The binder covered a largely nonpolar helical face of a roadblock/LC7 domain-containing protein from an unclassified Salinibacterium, along with the neighboring loop and the exposed edge of a β-strand. All structures and changes in binding described here were computed, not measured.

Target: MTAAHKDKEIINAARAALDALKATCPSLVFATLVTDDGFEVASYPASHQDDGGLAGMSSSVQALADAVGREMEVGESDYVIIASRGGHIIQRRVPGLPLVLAAVFDHAETLGKALSVSRVSAERLGRIRASTAATPAA

Starting 76-residue minibinder: SMSLEEFAREMYRYAIELHRNGGYNAEKYREILQKAADLARRFAKENGMTDEEAKEFFKGGLIIAPPEAVEELQRQ

Structure prediction before any mutation:
Amino acid sequence: MTAAHKDKEIINAARAALDALKATCPSLVFATLVTDDGFEVASYPASHQDDGGLAGMSSSVQALADAVGREMEVGESDYVIIASRGGHIIQRRVPGLPLVLAAVFDHAETLGKALSVSRVSAERLGRIRASTAATPAA
Amino acid sequence: SMSLEEFAREMYRYAIELHRNGGYNAEKYREILQKAADLARRFAKENGMTDEEAKEFFKGGLIIAPPEAVEELQRQ
């Protein structure tokens, strides 16, 4: 269980999540799913090198998000939105798996839609370990 | 009344302050976090949100924007 980047079911699900994200949002510039240790599980496109410039402050940004979530009693959902020169970077934990989704959308995409589709993608991916059920509406 | 763009920019400033402080001064660290929490509550109040509406808004997460990105938020 410590080798998510070697688990073919997780890798295949991660790729499908990124494919669905791109299909929903043509504005997606790049996305990656990485383990907490920094091992990449999947990416779109296969070669990429763009994190938007706030990576060095990720722990401080996460601490702010935790403080706000605690104040508002909504700490169940931890994510950070980082707007950047090239678009919007959404950083979000995948609930139920030791993965972080980082997705970059260009300026054509609204922030609201980038947030919504990224959340849905992460939540769907996180449910692959819970059961074989796809979605409640399916 | 605080706009979403202004809110996101101020949160970015707090992120910078927190990063520069690190964990070195524990009292300042906690104060910056409390300022961020207070800012979120003020944003909700100034925008006429009930407690339930504020919970729903922030359940979606936190928005932070560096200065170069603020214009993009205004166009949305």

The binder's first two helices lay across the target helix running from Gly56 to Met72, its third helix met the loop that follows, and its single strand paired with target Ile81 and Ala83. A script chose the replacements, each time in the parent sequence, meaning the best binder so far.

The first mutant was Met11Leu+Ala15Asn+Ile63Val. Met11 and Ala15, in the binder's first helix, had only grazed the target helix, and Ile63, in its strand, had grazed target Ile81. This variant was predicted to lose affinity. It could not be placed reliably on the target, and no single replacement could be blamed.

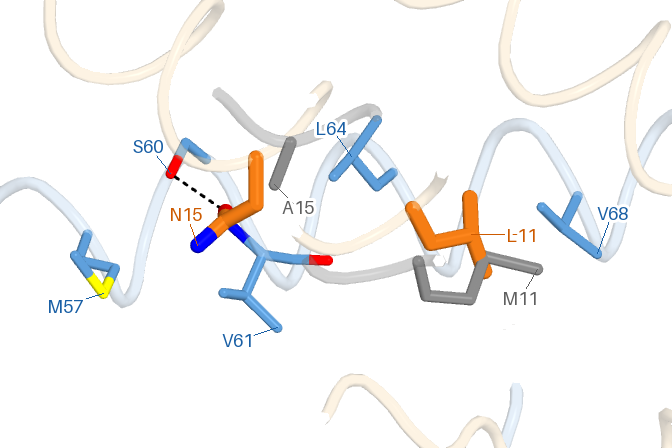
Ala15Asn and Met11Leu near target Met57, Ser60, Val61, Leu64 and Val68, with old side chains gray, new ones orange and target residues blue. Dashes in these pictures mark polar contacts in a single prediction; some don't hold up in repeat predictions, and the text doesn't count them.

In His19Tyr+Lys59His, the binder's histidine had rested on target Gly56 and Met57 and hydrogen-bonded to target Ser60, while its third-helix lysine had a backbone hydrogen bond to target Ser77. The modeled complex suggested essentially unchanged binding, and the parent sequence stayed. Tyr19 reproduced the histidine's contacts, plausibly as one ring standing in for another, while His59 only brushed target Val74.

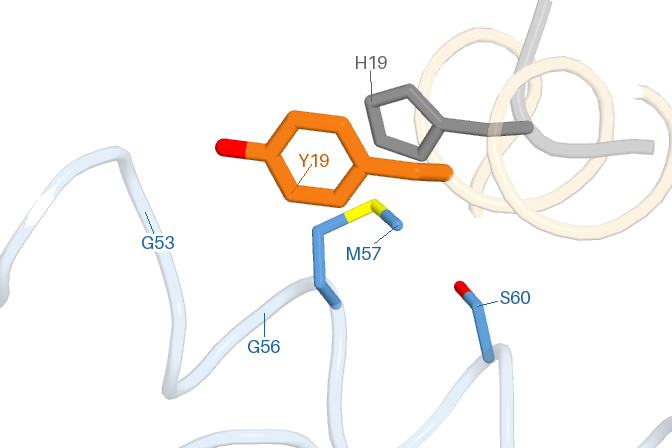
His19Tyr with target Gly56, Met57 and Ser60.

Gly60Ser+Pro66Glu replaced a glycine with a backbone hydrogen bond to target Tyr79 and a proline, just past the binder's strand, that lay against target Ala83. The pair rendered the binder more potent in the prediction and entered the parent sequence. Binder Ser60 made little contact, but Glu66 paired its backbone with target Ala83 and touched Ser84, and binder Phe58 gained a backbone bond to target Ser77. Unlike proline, glutamate has a backbone NH to donate, which may have extended the strand pairing, although neither replacement was tested alone.

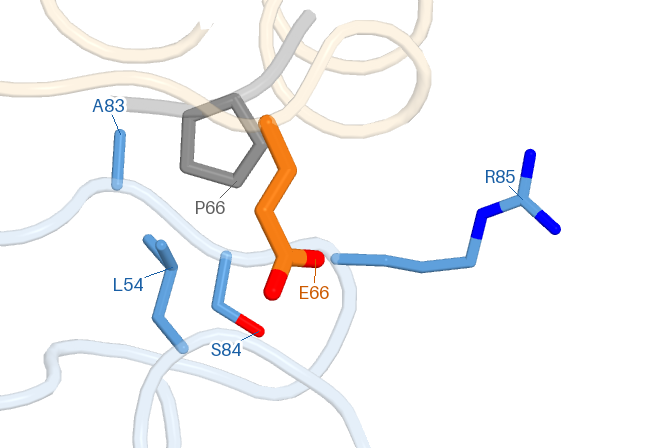
Pro66Glu with target Ala83, Ser84 and Arg85.

Met11Phe altered a binder residue that had skimmed target Leu64 and Val68. The variant had lower predicted affinity. The ring did settle against target Leu64, so the contacts did not explain the loss; a rigid aromatic may have fitted poorly here.

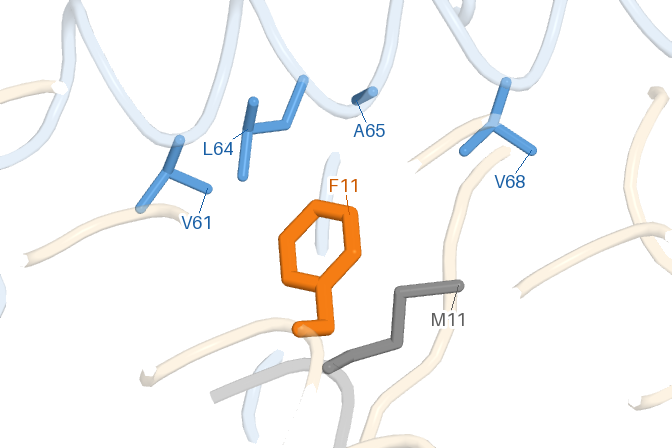
Met11Phe with target Val61, Leu64, Ala65 and Val68.

Leu18Thr+Leu62Glu+Ala65Leu came next. Binder Leu18 had covered target Ser60 and Leu64, the strand residue Leu62 had nestled against target Leu64, Ala65 and Val68, and binder Ala65 had hardly reached target Ala83. Modeling suggested much looser binding and gave no dependable complex. Making two interface leucines polar probably stripped cover from the nonpolar helix face.

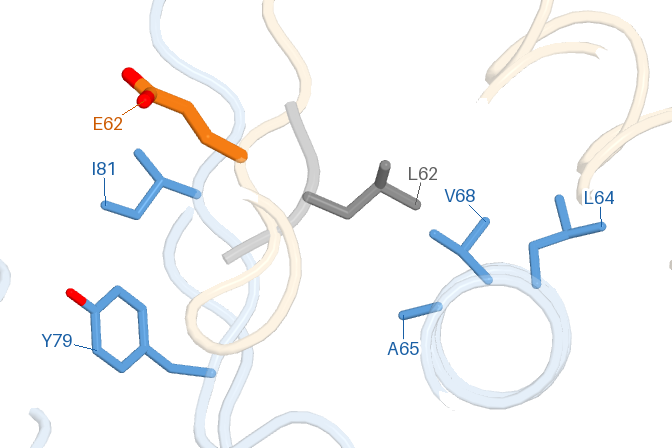
Leu62Glu with target Leu64, Ala65, Val68, Tyr79 and Ile81.

Ala36Phe enlarged a second-helix residue that had sat just within reach of target Leu64 and Val68. It rendered the binder less potent in the model. The ring engaged both residues, but the bond from binder Phe58 to target Ser77 vanished, and binder Asp38 came near the like-charged target Glu71. The added bulk seemed to have shifted the binder.

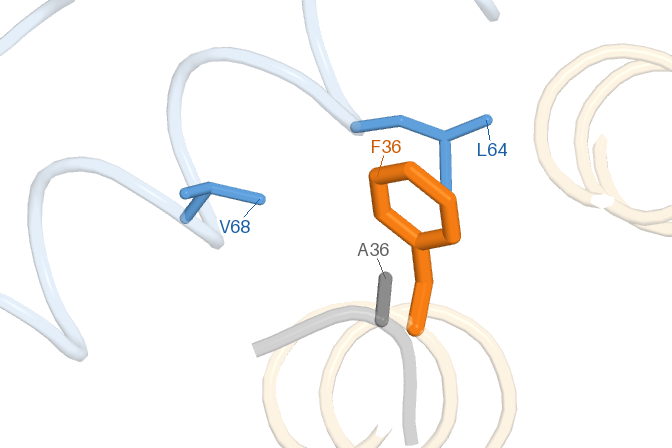
Ala36Phe with target Leu64 and Val68.

Ile64Met changed a binder strand residue that had touched target Val61 and Ile82 and paired with the backbone of Ile81 and Ala83. This variant gained predicted affinity and became the parent sequence. Methionine kept those contacts and also reached target Leu64 and Val80, while binder Tyr12 met target Ile82 and binder Glu66 hydrogen-bonded to target Ser84. A long, unbranched side chain apparently fitted deeper between the target's helix and strand.

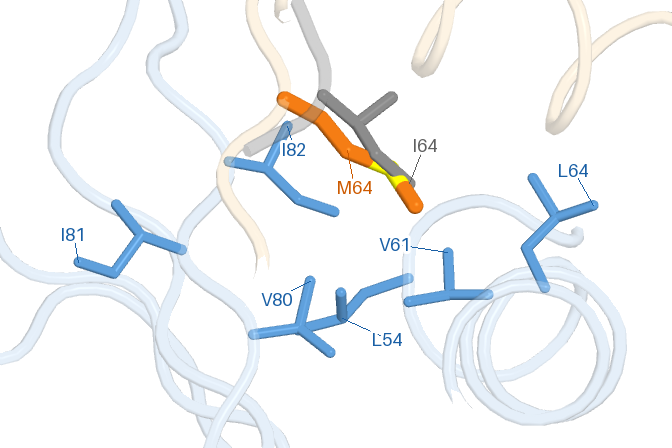
Ile64Met with target Val61, Leu64, Val80, Ile81 and Ile82.

In Ile32Val+Leu62Val+Ala65Gln, binder Leu62 had leaned on target Ala65 and Val68, whereas binder Ile32 and Ala65 had only glanced off target Leu64 and Ala83, respectively. The modeled complex pointed to looser binding. Val62 kept the leucine's partners and Gln65 met target Ala83, but binder Phe58 and Lys59 lost their hydrogen bonds to target Glu76, Ser77 and Asp78. The shorter valine may have seated that region differently, though its effect was not isolated.

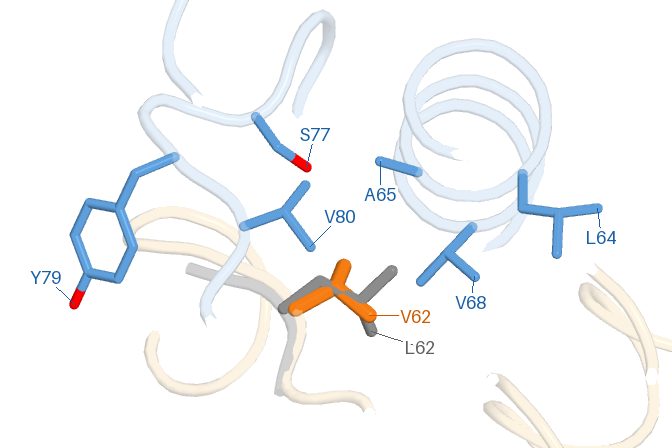
Leu62Val with target Ala65, Val68, Tyr79 and Val80.

Ala15Asn+His19Phe+Ala26Pro followed. Binder Ala15 had hovered over target Met57, Ser60, Val61 and Leu64, His19 had touched target Gly56 and Met57 and bonded to the Gly56 backbone, and Ala26 had no steady partner. The combination was predicted to make the binder more potent and was carried forward. Asn15 hydrogen-bonded to target Ser60 and the Val61 backbone and lay against Leu64. Phe19 still covered target Gly56 and Met57, and Pro26 stayed clear of the interface. Asparagine's new bonds offered a plausible reason, but it had also been in the unfavorable first mutant, so its value probably depended on context.

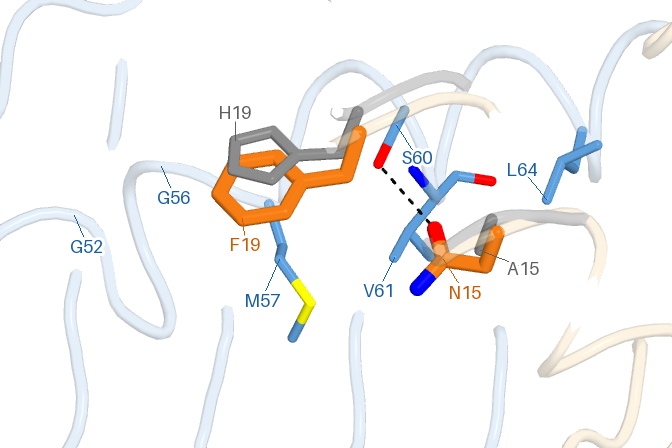
His19Phe and Ala15Asn with target Gly56, Met57, Ser60, Val61 and Leu64.

Leu62Glu was then tried alone, where the binder's leucine now contacted target Ala65, Val68 and Val80 and paired with the backbone of Tyr79 and Ile81. The variant lost a great deal of predicted affinity. Glutamate preserved the pairing but no longer reached target Val80. Burying a charge among nonpolar side chains was the likely cost.

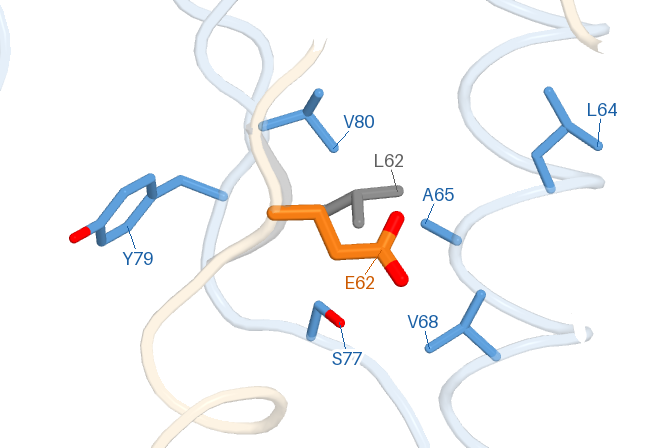
Leu62Glu with target Ala65, Val68, Tyr79 and Val80.

Ser60Leu+Leu62Lys replaced the same leucine along with the binder serine, which now had a backbone bond to target Tyr79. The model suggested far weaker binding. Leu60 kept that bond, but Lys62 traded target Val80 for Ser77, and binder Met64 lost target Val80 too. A positive charge seemed no more welcome than a negative one, though Leu60 may have contributed.

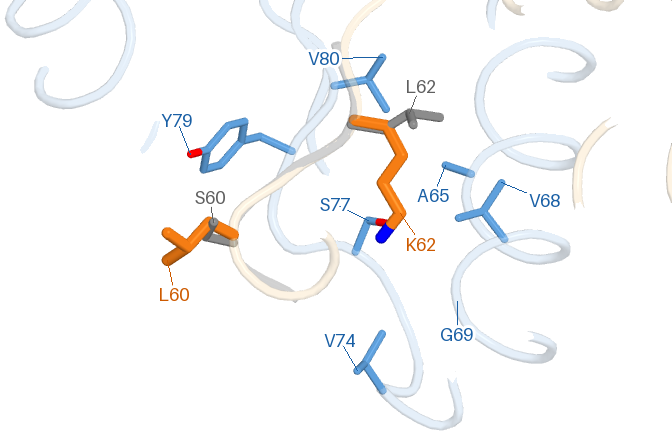
Leu62Lys and Ser60Leu with target Ala65, Val68, Ser77, Tyr79 and Val80.

Asn15Val+Arg41Ile+Ser60Ile touched three polar binder residues: the asparagine bonded to target Ser60 and Val61, the second-helix arginine salt-bridged to target Glu71, and the serine beside target Tyr79. It rendered the binder much less potent by prediction, with no trustworthy placement. The new side chains could form neither hydrogen bonds nor a salt bridge, a likely reason for the loss.

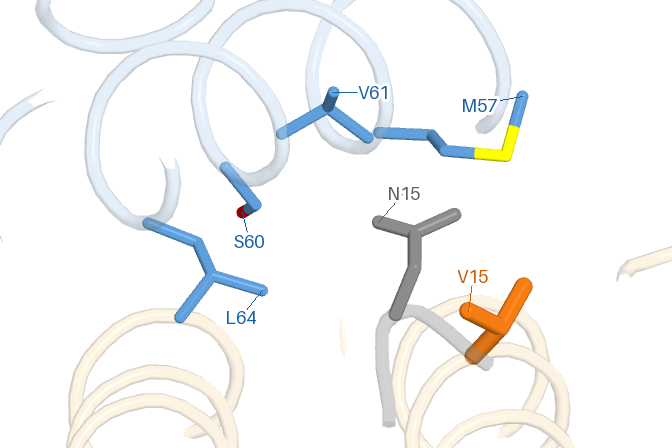
Asn15Val with target Met57, Ser60, Val61 and Leu64.

Met64Ile restored the starting residue where the binder's methionine had spanned target Val61, Leu64, Val80 and Ile82. The variant's predicted affinity fell sharply. Isoleucine only skimmed the target strand, the backbone pairing at this position disappeared, and binder Tyr12 left target Ile82. This supported the idea that methionine's reach held the strand in place.

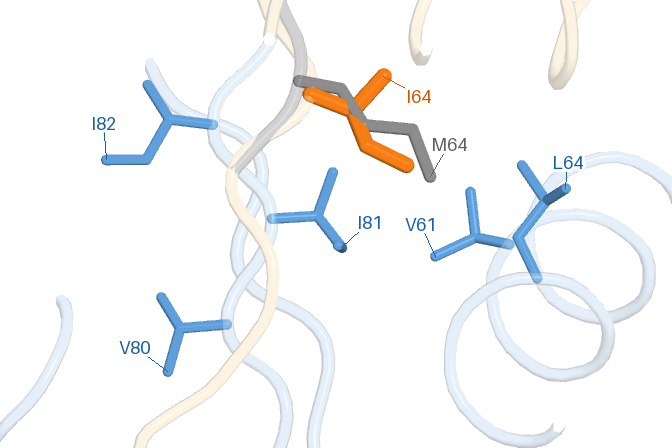
Met64Ile with target Val61, Leu64, Val80, Ile81 and Ile82.

Leu62Phe+Met64Leu exchanged both binder residues that met target Val80 for other nonpolar ones. The modeled complex indicated much looser binding. Phe62 added contact with target Leu64, but the binder's new Leu64 kept only target Val61 and the backbone pairing. Shape evidently mattered as well as hydrophobicity, whether the fault lay with the larger ring, the shorter leucine or both.

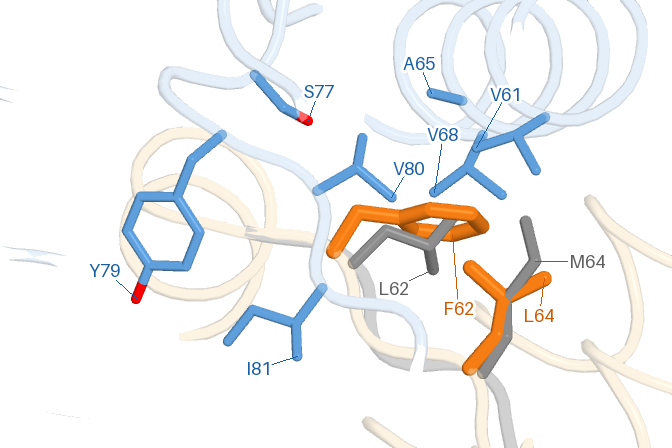
Leu62Phe and Met64Leu with target Val61, Ala65, Val68, Val80 and Ile81.

In Phe19Leu+Phe58Ala+Leu62Asn, binder Phe19 had covered target Gly56 and Met57, Phe58 had lain on target Val68 and Met72, and Leu62 had filled the space beside target Val80. These replacements were predicted to leave the binder far less potent, and its position became uncertain. Too much nonpolar surface had probably gone at once.

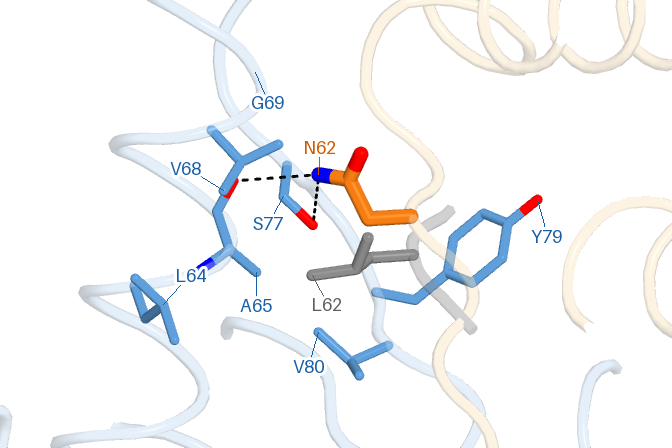
Leu62Asn with target Ala65, Val68, Tyr79 and Val80.

Arg41Gly+Leu62Lys+Glu68Gln replaced that same leucine and the binder residues salt-bridged to target Glu71 and Arg85. The variant was expected to lose much of its affinity, and no credible complex emerged. Removing both bridging charges while putting lysine in a nonpolar site could explain this, but the effects were inseparable.

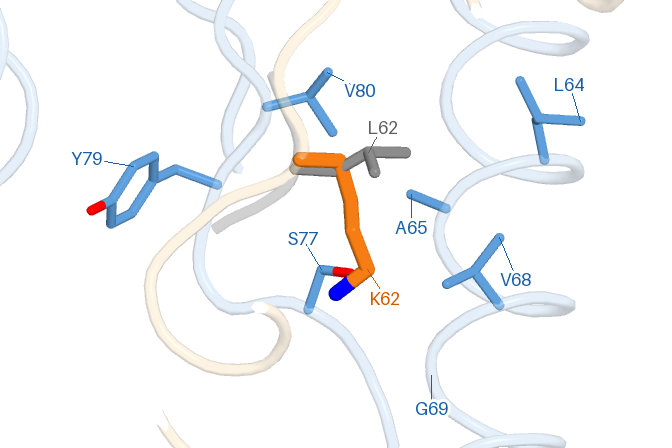
Leu62Lys with target Ala65, Val68, Tyr79 and Val80.

Tyr29Phe+Ser60Leu changed a second-helix tyrosine that had brushed target Ala63 and the binder serine bonded to target Tyr79. Modeling suggested greatly loosened binding. Phe29 had no steady target contact, Leu60 lost the bond, and binder Met64 slipped off target Val61. These modest changes did not fully explain so large a drop, although every mutant with a bulky nonpolar residue at binder position 60 had fared badly.

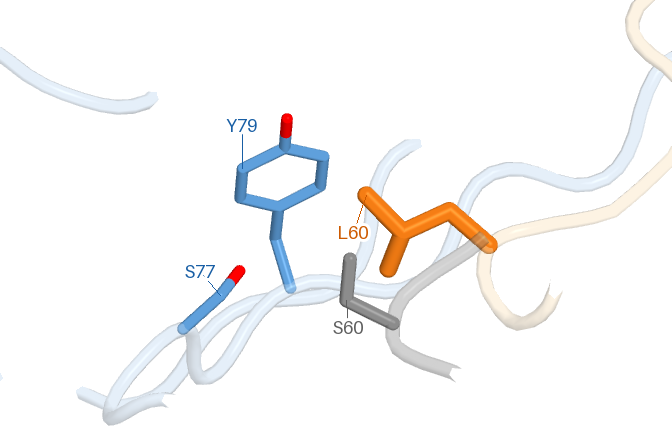
Ser60Leu with target Ser77 and Tyr79, the old binder laid onto the new pose.

The best design overall carried Ala15Asn+His19Phe+Ala26Pro+Gly60Ser+Ile64Met+Pro66Glu. It had a confidently modeled interface and was predicted to bind far better than the starting binder.

Best sequence: SMSLEEFAREMYRYNIELFRNGGYNPEKYREILQKAADLARRFAKENGMTDEEAKEFFKSGLIMAEPEAVEELQRQ

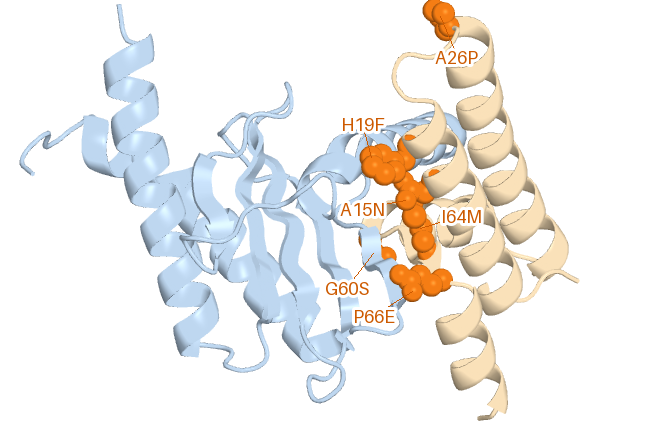
The whole final complex, with the target pale blue, the binder pale orange and side chains that differ from the start as orange spheres.

Against this target, the predictions favored a binder strand paired with the backbone from target Tyr79 to Ala83, with leucine at binder position 62 and methionine at 64 filling the nonpolar space between helix and strand. These two positions had the clearest evidence from single replacements. Support was less direct for Glu66 extending the pairing, a small residue at 60, and Asn15 bonding to target Ser60. Binder Leu18, Phe19, Leu33 and Phe58 covered the target helix, while Arg41, Lys55, Lys59 and Glu68 formed salt bridges with target Glu71, Glu73, Asp78 and Arg85, respectively. The predictions disfavored charge at binder position 62, isoleucine at 64 and phenylalanine at 11 or 36. They also went against combinations that put polar, smaller or larger residues at 62, put bulk at 60 or removed Arg41.